Fitting a nanobody to a charged and aromatic helix on a Holliday junction resolvase

A helix that sets aromatic rings among glutamates and lysines poses a mixed chemical problem. Rings can be covered by nonpolar side chains, but charged groups give up water reluctantly and need polar partners when buried. The site considered here, on the Holliday junction resolvase of Fervidicola ferrireducens, combined such a helix with neighboring loops. All structures and binding outcomes described were computed predictions, and none was measured.

The target sequence was: MEYHFVIPGRPVPAPRMTNKSKFVRPEALRYLEYKEKIGWFAQKSGVTKIDTDIEVECRFFINGGREPDIDKLVKAILDGLNGIAWSDDSKVRRIIAEKLGSKTEYAEVMIREYQLQNR

The starting nanobody was: QVQLVESGGGLVQAGDSLRLSCAASGRTSDIYSMGWFRQAPGKERERVASILLLAGLTDYADSVKGRFTISRDNAKRTLYLQMNTLKPEDTAVYYCAAQLRGDWSYWGQGTQVTVSS

This is the structural model for those sequences.
Amino acid sequence: MEYHFVIPGRPVPAPRMTNKSKFVRPEALRYLEYKEKIGWFAQKSGVTKIDTDIEVECRFFINGGREPDIDKLVKAILDGLNGIAWSDDSKVRRIIAEKLGSKTEYAEVMIREYQLQNR
Amino acid sequence: QVQLVESGGGLVQAGDSLRLSCAASGRTSDIYSMGWFRQAPGKERERVASILLLAGLTDYADSVKGRFTISRDNAKRTLYLQMNTLKPEDTAVYYCAAQLRGDWSYWGQGTQVTVSS
């Protein structure tokens, strides 16, 4: 089983959240909106929950500027797919991630069943 | 817990318009998206339209594109479905639903829409 989809627009990193998470700041709102978009485009591409262990591959296409940290970009993808592609993040056994230069900005996501024999 | 109450259904003629409303109450802050589903007798329930509550993106079933419009009034916590150019094939019970963590967890009791030829 394999899914492949694109999230259009500049990838948005997960911010550092405060202990007062009930208060929404502008960067936190942009993240929450992006997280919604991740799940939306996944579902439009036919993504449903996978019951097995999972591998996620992410490519982030960014057109210059101050590039977000790749770990925060990965966290956004995992948060956006939690409850959509899997029941909880503990299902994810492998992550492959890359930041790439491009004039068109987007994130590309592939989701596969994780199989040790394919190593 | 979220409670959803639909209203606005009824009997109309083909070509007429109808507007459904869904009042949401309770703990609505965790809702991810809302949508309208319908079920005709002997058929499976199908998604008609959905909307993301923060980003505002909308999506429609092919059978209703151009005729139906989903919208939301945040101040009133109300979801709407404007149904134009109604056809007999649109006859169904219409359900309001709210989605958390990718699952459609909360459902209204439904409102009947009947379109006569």

Residues are numbered sequentially along each chain, without an antibody numbering scheme. At the start, the binder's CDR2 loop lay against the target's Glu36 and Trp40, with Tyr32 of CDR1 alongside. In CDR3, Gln99 hydrogen-bonded to the target's Gln43, and Asp103 formed a salt bridge with its Lys49. Each design was made from, and compared with, the best one so far, called the baseline.

The mutation L52A was predicted to favor binding, and it entered the baseline. Alanine at this CDR2 position still packed against the target's Glu36 and Trp40, as leucine had. Elsewhere, the backbone of binder Leu53 gained a hydrogen bond to Glu36, Leu54 reached the target's Glu33, and Arg101 bonded to the backbone of the target's Asp79. The smaller side chain probably let the loop settle more closely onto the helix.

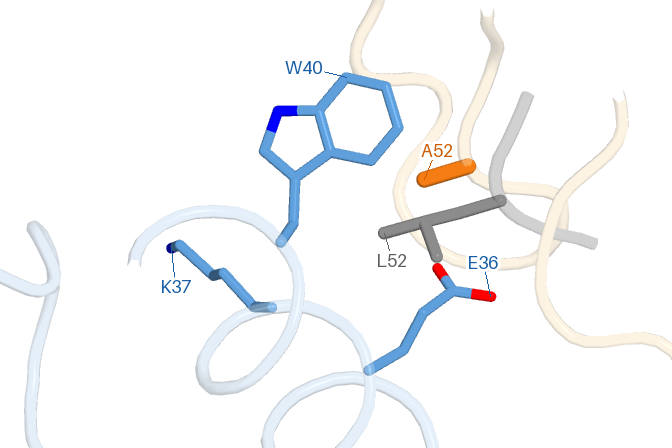
L52A, with the old side chain in gray, the new one in orange, and target residues Glu36, Lys37 and Trp40 in blue. Here and below, any dashes link polar atoms that lie close in one sampled model; the text goes by what most predictions agree on, which may be fewer bonds.

Combining A52T, L54I, L57A and R101P brought a large predicted loss of affinity, and no reliable complex emerged. Binder residues 52, 54 and 57 had all packed along the helix, while Arg101 had hydrogen-bonded to the target backbone at Asp79 and Asn82. Proline cannot donate such bonds, but its share of the loss could not be separated from the CDR2 changes.

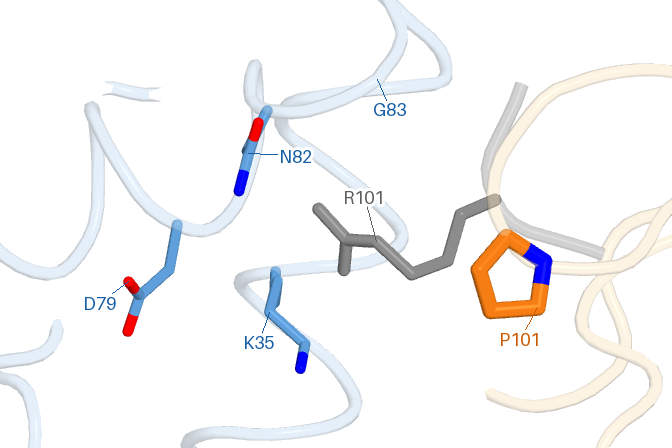
R101P laid onto the baseline pose, near target Lys35, Asp79, Asn82 and Gly83.

With L57I, the modelled complex weakened. Isoleucine kept leucine's contacts with the target's Trp40 and Phe41 and added Lys37, while binder Tyr32 gained hydrogen bonds to the helix backbone. These contacts did not explain the decline, and leucine stayed.

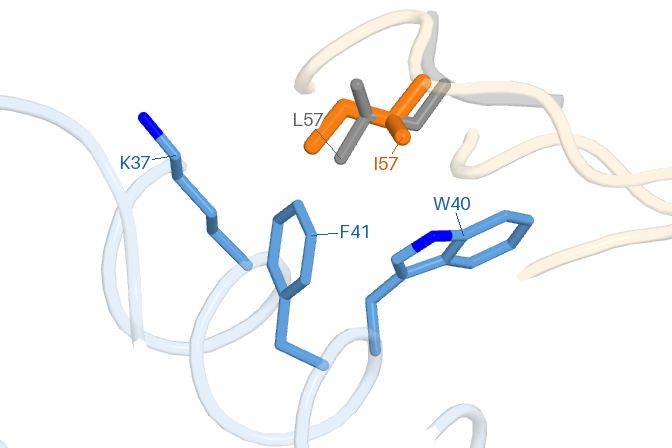
L57I beside target Lys37, Trp40 and Phe41.

The set A52L, L54R, L57F and Q99M was predicted to be strongly unfavorable, leaving the binder's placement uncertain. It restored the bulkier residue at 52, put a charge where Leu54 had packed against the target's Leu32, enlarged residue 57, and removed the amide that bonded to the target's Gln43. No single cause could be assigned.

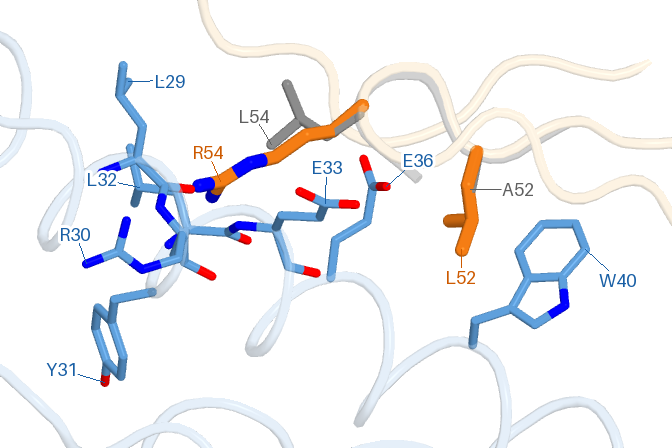
L54R and A52L laid onto the baseline pose, with target residues including Leu32, Glu33, Glu36 and Trp40.

For D59G, a large drop in affinity was predicted, and the model could not position the binder with confidence. Asp59 of CDR2 had rested against the target's Trp40 and formed a salt bridge with its Lys44. Glycine offers neither that surface nor that charge, and its flexibility may also have loosened the binder's backbone.

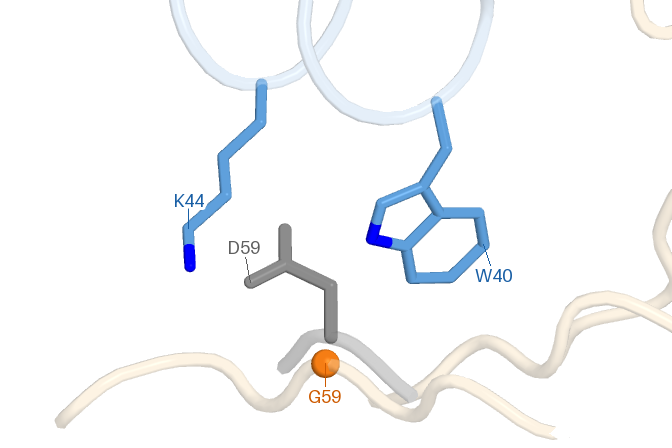
D59G with target Trp40 and Lys44.

Owing to R101S, the computed complex grew weaker. Arginine at this CDR3 position had bonded to the backbone of the target's Asp79 and Asn82, whereas serine only grazed Gly83. Those bonds were apparently worth more than any relief from repulsion by the target's nearby Lys35.

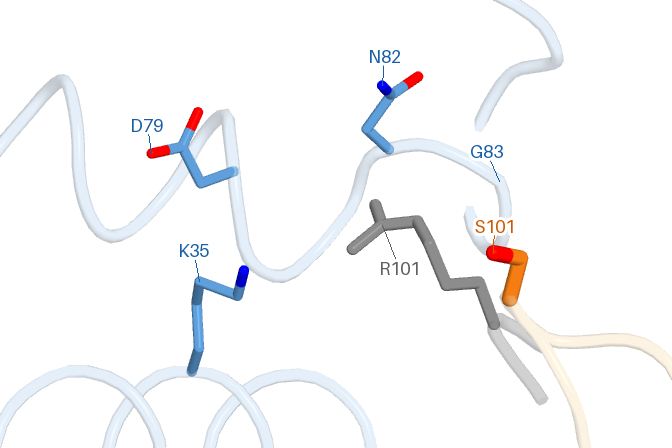
R101S near target Lys35, Asp79, Asn82 and Gly83.

Together, S33L, A55G, L57F and L100E were predicted to be strongly favorable, and all entered the baseline. In CDR1, Leu33 packed against the target's Trp40, which serine had hardly reached. Gly55 preserved the backbone hydrogen bond to Glu36, and Phe57 lay against Lys37, Trp40 and Phe41. Residue 100 made no lasting contact before or after. Binder Arg101 traded its bonds to the Asp79 and Asn82 backbone for one to the backbone of Ser87, and packed against Gly83. Fuller coverage of the target's aromatic rings was a plausible cause, although the gain belonged to the group as a whole.

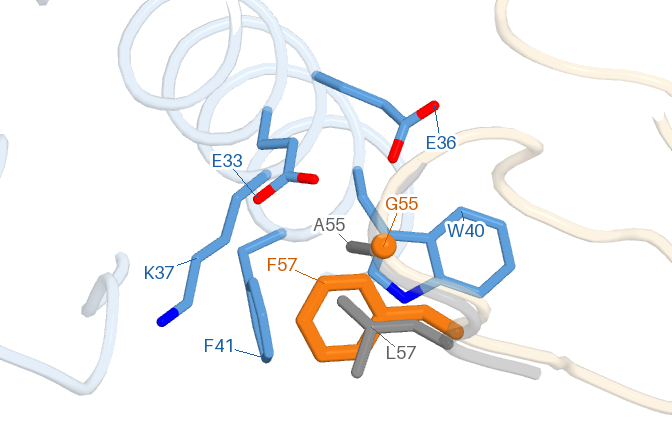
L57F and A55G beside target Glu33, Glu36, Lys37, Trp40 and Phe41.

The mutation G102N led to a steep predicted fall in affinity, with no dependable binding geometry. Gly102 of CDR3 had lightly brushed the target's Gln43, Gly83 and Ile84. The position may have had no room for a side chain, or may have needed a backbone conformation that glycine adopts most easily.

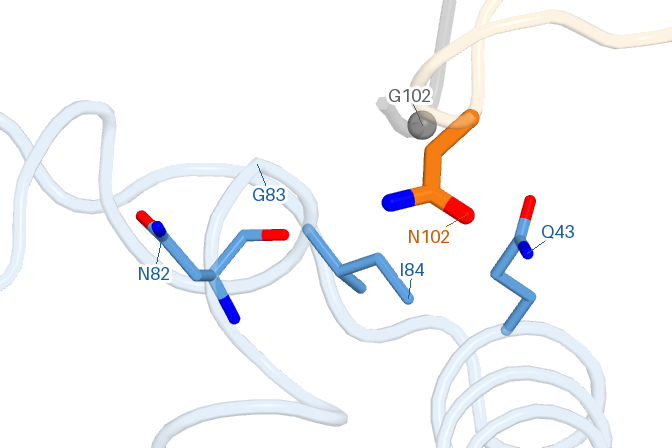
G102N among target Gln43, Asn82, Gly83 and Ile84.

With L54P, the modelled complex weakened greatly and lost its defined arrangement. Leu54 had packed against the target's Leu32, Glu33 and Glu36, and its backbone had hydrogen-bonded to Glu36. Proline lacks the amide hydrogen needed to bond to a carboxylate and restricts the loop's shape, so it probably disrupted both roles.

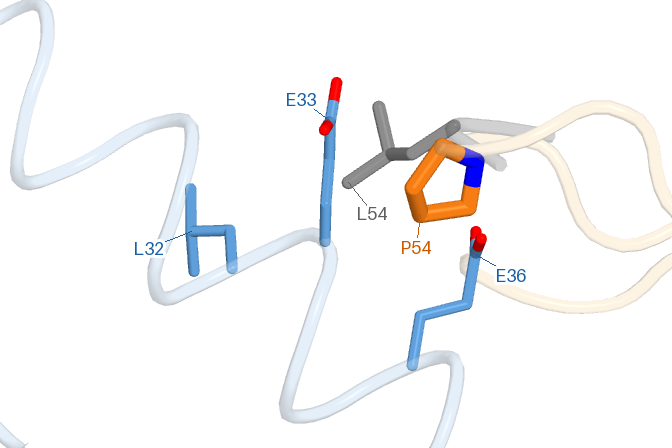
L54P laid onto the baseline pose, against target Leu32, Glu33 and Glu36.

The effect of L33F was predicted to be favorable, and it joined the baseline. Leucine had packed only against the target's Trp40, whereas phenylalanine also covered Glu36 and Gly39. A glycine leaves a shallow hollow on a helix, which likely suited the flat ring. In CDR3, Arg101 gained a hydrogen bond to the target's Asn82, and Gly102 formed a backbone-to-backbone bond with its Gly83.

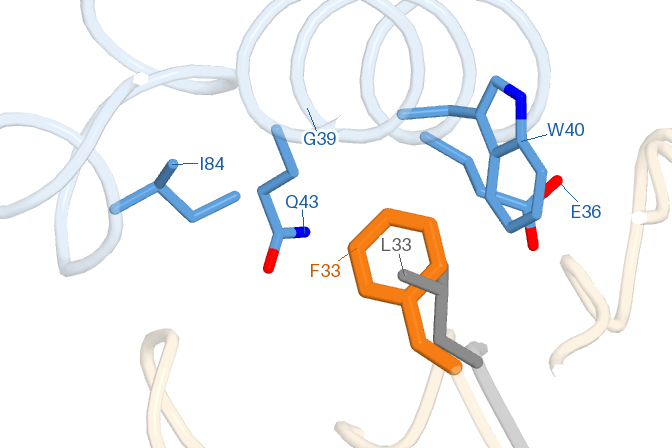
L33F beside target Glu36, Gly39, Trp40, Gln43 and Ile84.

For F33Y, little change in affinity was predicted, and phenylalanine was retained. Tyrosine kept the same packing and added hydrogen bonds to the target backbone at Glu36 and Trp40. These bonds may only have repaid the cost of removing water from the hydroxyl.

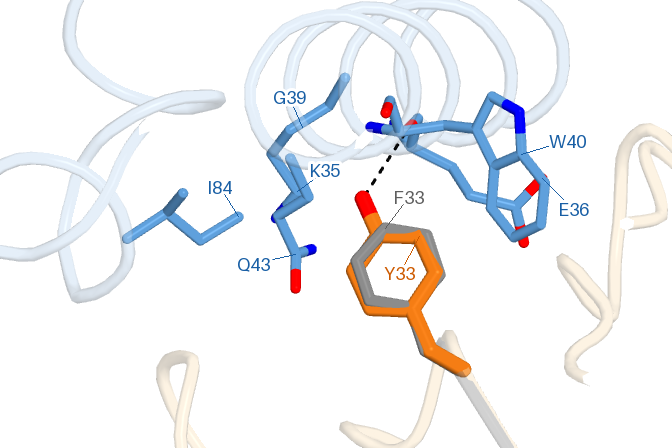
F33Y with target residues including Glu36, Gly39 and Trp40.

Owing to S50F, the computed complex became much weaker, and no trustworthy orientation was found. Ser50, at the start of CDR2, already packed against the target's Trp40. A phenyl ring probably could not fit where so small a residue was in contact.

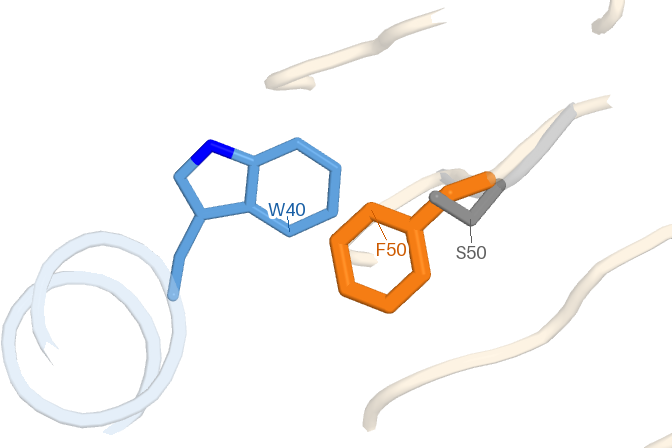
S50F laid onto the baseline pose, next to target Trp40.

The mutation L53R was predicted to be strongly unfavorable. The backbone hydrogen bond from this CDR2 residue to the target's Glu36 survived, and binder Phe33 gained contact with Gln43, but Arg101 lost its bonds to Asn82 and Ser87. The local contacts did not account for the loss, which may have arisen indirectly through a shift in CDR3.

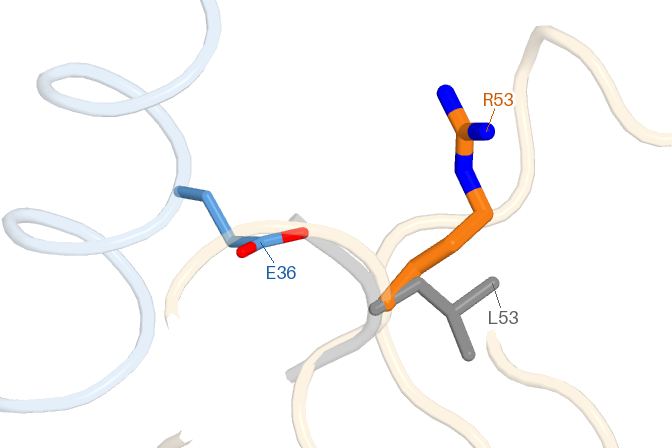
L53R near target Glu36.

With G55S, predicted affinity stayed about the same, so the baseline kept glycine. Serine retained the backbone bond to the target's Glu36 and added bonds from its hydroxyl to Glu36 and the backbone of Glu33. As with tyrosine at 33, extra hydrogen bonds brought no evident benefit, perhaps because they merely replaced bonds to water.

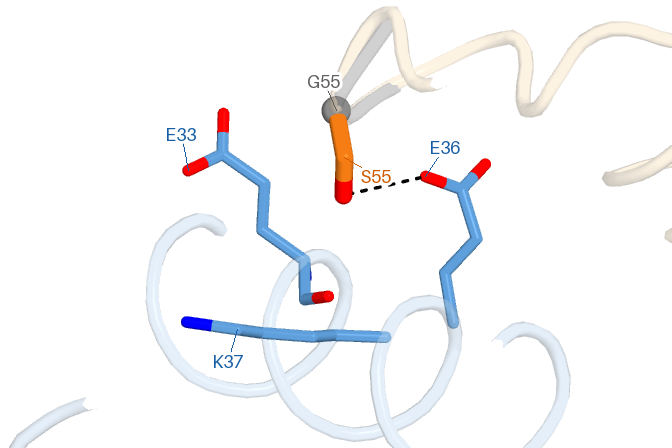
G55S beside target Glu33, Glu36 and Lys37.

Under F33W, A52P, L54M and D59V, the modelled complex weakened sharply and could not be placed reliably. All these binder positions had packed against the helix, and valine could not preserve the salt bridge to the target's Lys44. That loss was a reasonable suspect given D59G, although the larger ring, the proline or the methionine could also have contributed.

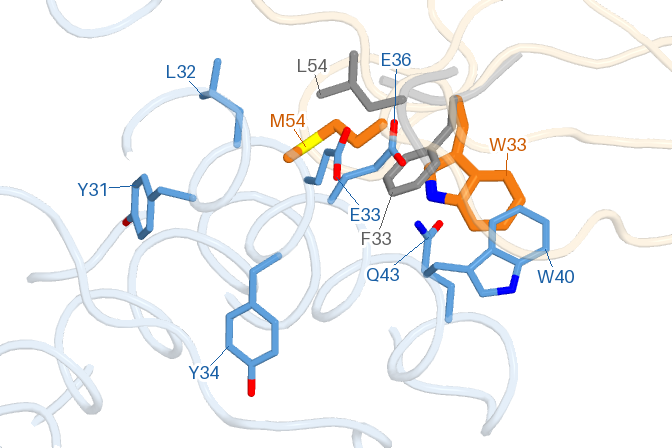
F33W and L54M laid onto the baseline pose, with target residues including Leu32, Glu33, Glu36 and Trp40.

The combination F33W, S50T, L53F and G55S was predicted to be highly unfavorable. Trp33 and Thr50 still packed against the target's Trp40, and residues 53 and 55 still bonded to Glu36. However, binder Arg101 lost its bond to Asn82 and a backbone bond it had made to the target's Lys49. Because G55S alone had been neutral, added bulk at the other positions was the likelier cause.

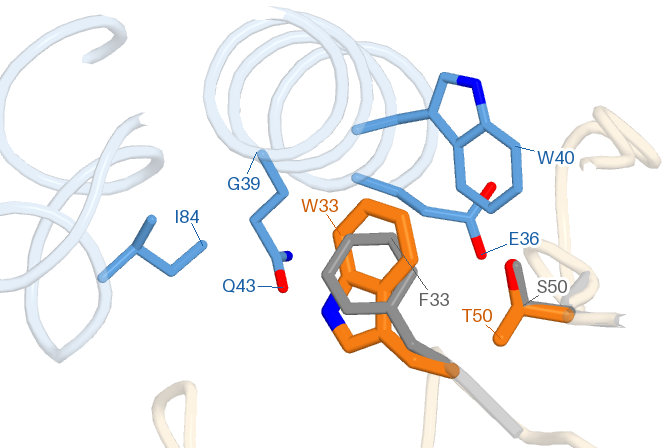
F33W and S50T beside target Glu36, Gly39, Trp40, Gln43 and Ile84.

For R101I, a large affinity loss was predicted. Isoleucine kept the packing against the target's Gly83 but none of arginine's hydrogen bonds to Lys49, Asn82 and Ser87, and binder Gly102 lost its bond to Gly83. Taken with R101S, this suggested that the target's loop called for a long hydrogen-bond donor.

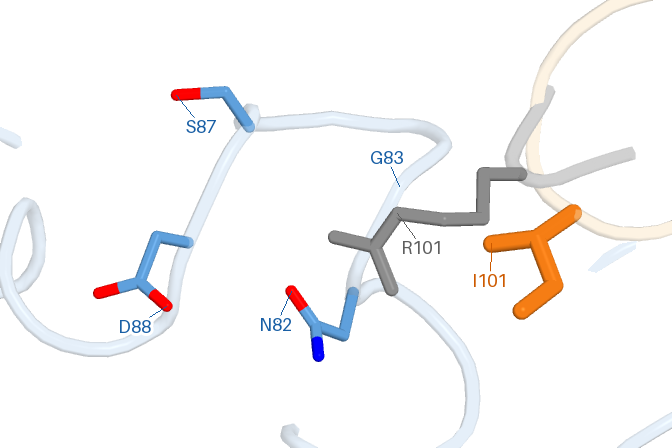
R101I near target Asn82, Gly83, Ser87 and Asp88.

With S50N, A52G, G102E and D103G, the computed complex was far weaker and its geometry unresolved. These mutations altered small residues touching the target's Trp40, replaced the glycine bonded to its Gly83, and removed the carboxylate paired with its Lys49. The change at 102 echoed G102N, but none was isolated here.

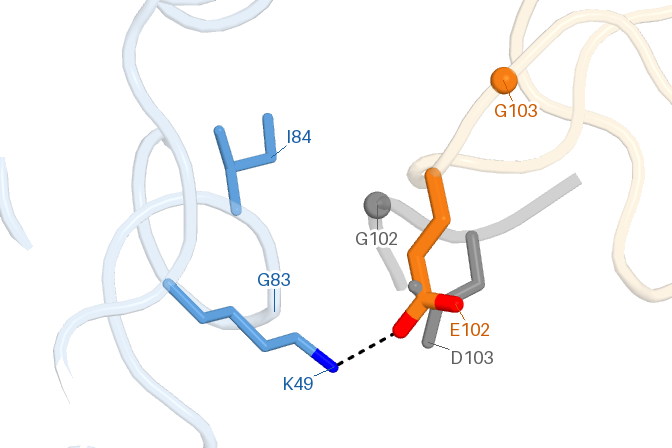
G102E and D103G near target Lys49, Gly83 and Ile84.

The best design overall was the baseline reached with L33F, which differed from the start by S33F, L52A, A55G, L57F and L100E. It was predicted to bind far better than the starting nanobody, with a confidently modelled interface.

Its sequence was: QVQLVESGGGLVQAGDSLRLSCAASGRTSDIYFMGWFRQAPGKERERVASIALLGGFTDYADSVKGRFTISRDNAKRTLYLQMNTLKPEDTAVYYCAAQERGDWSYWGQGTQVTVSS

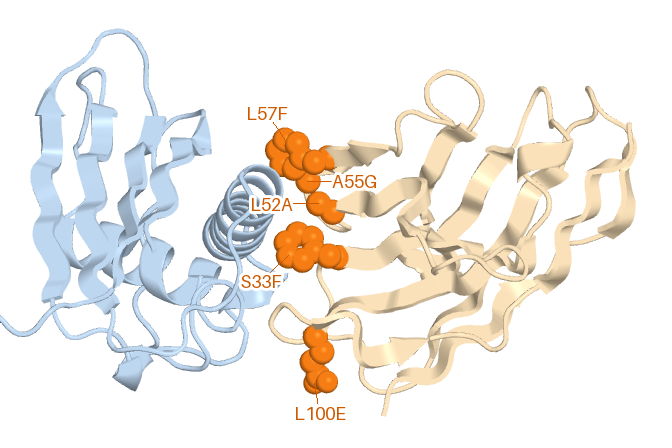
The whole final complex, with the target in pale blue, the binder in pale orange, and side chains that differ from the start as orange spheres.

For this target, the predictions favored close coverage of Trp40 and hydrogen bonds to Glu36 from the backbone of binder residues 53 to 55. The preferred binder had phenylalanine or tyrosine at 33, over the target's Gly39, with small residues at 50 and 52, leucine at 53 and 54, and glycine or serine at 55. Phenylalanine at 57 covered the target's Lys37, Trp40 and Phe41, although its benefit was never isolated.

Around this core, the predictions favored aspartate at binder position 59 for the target's Lys44, and arginine at 101 followed by glycine at 102 for the loop around its Gly83. Binder Gln99 and Asp103 supplied partners for the target's Gln43 and Lys49, but were never changed alone. The predictions disfavored a large ring at 50, arginine at 53, proline at 54, isoleucine at 57, and the tested replacements of Asp59, Arg101 and Gly102, while extra hydroxyl bonds to the helix offered no clear gain.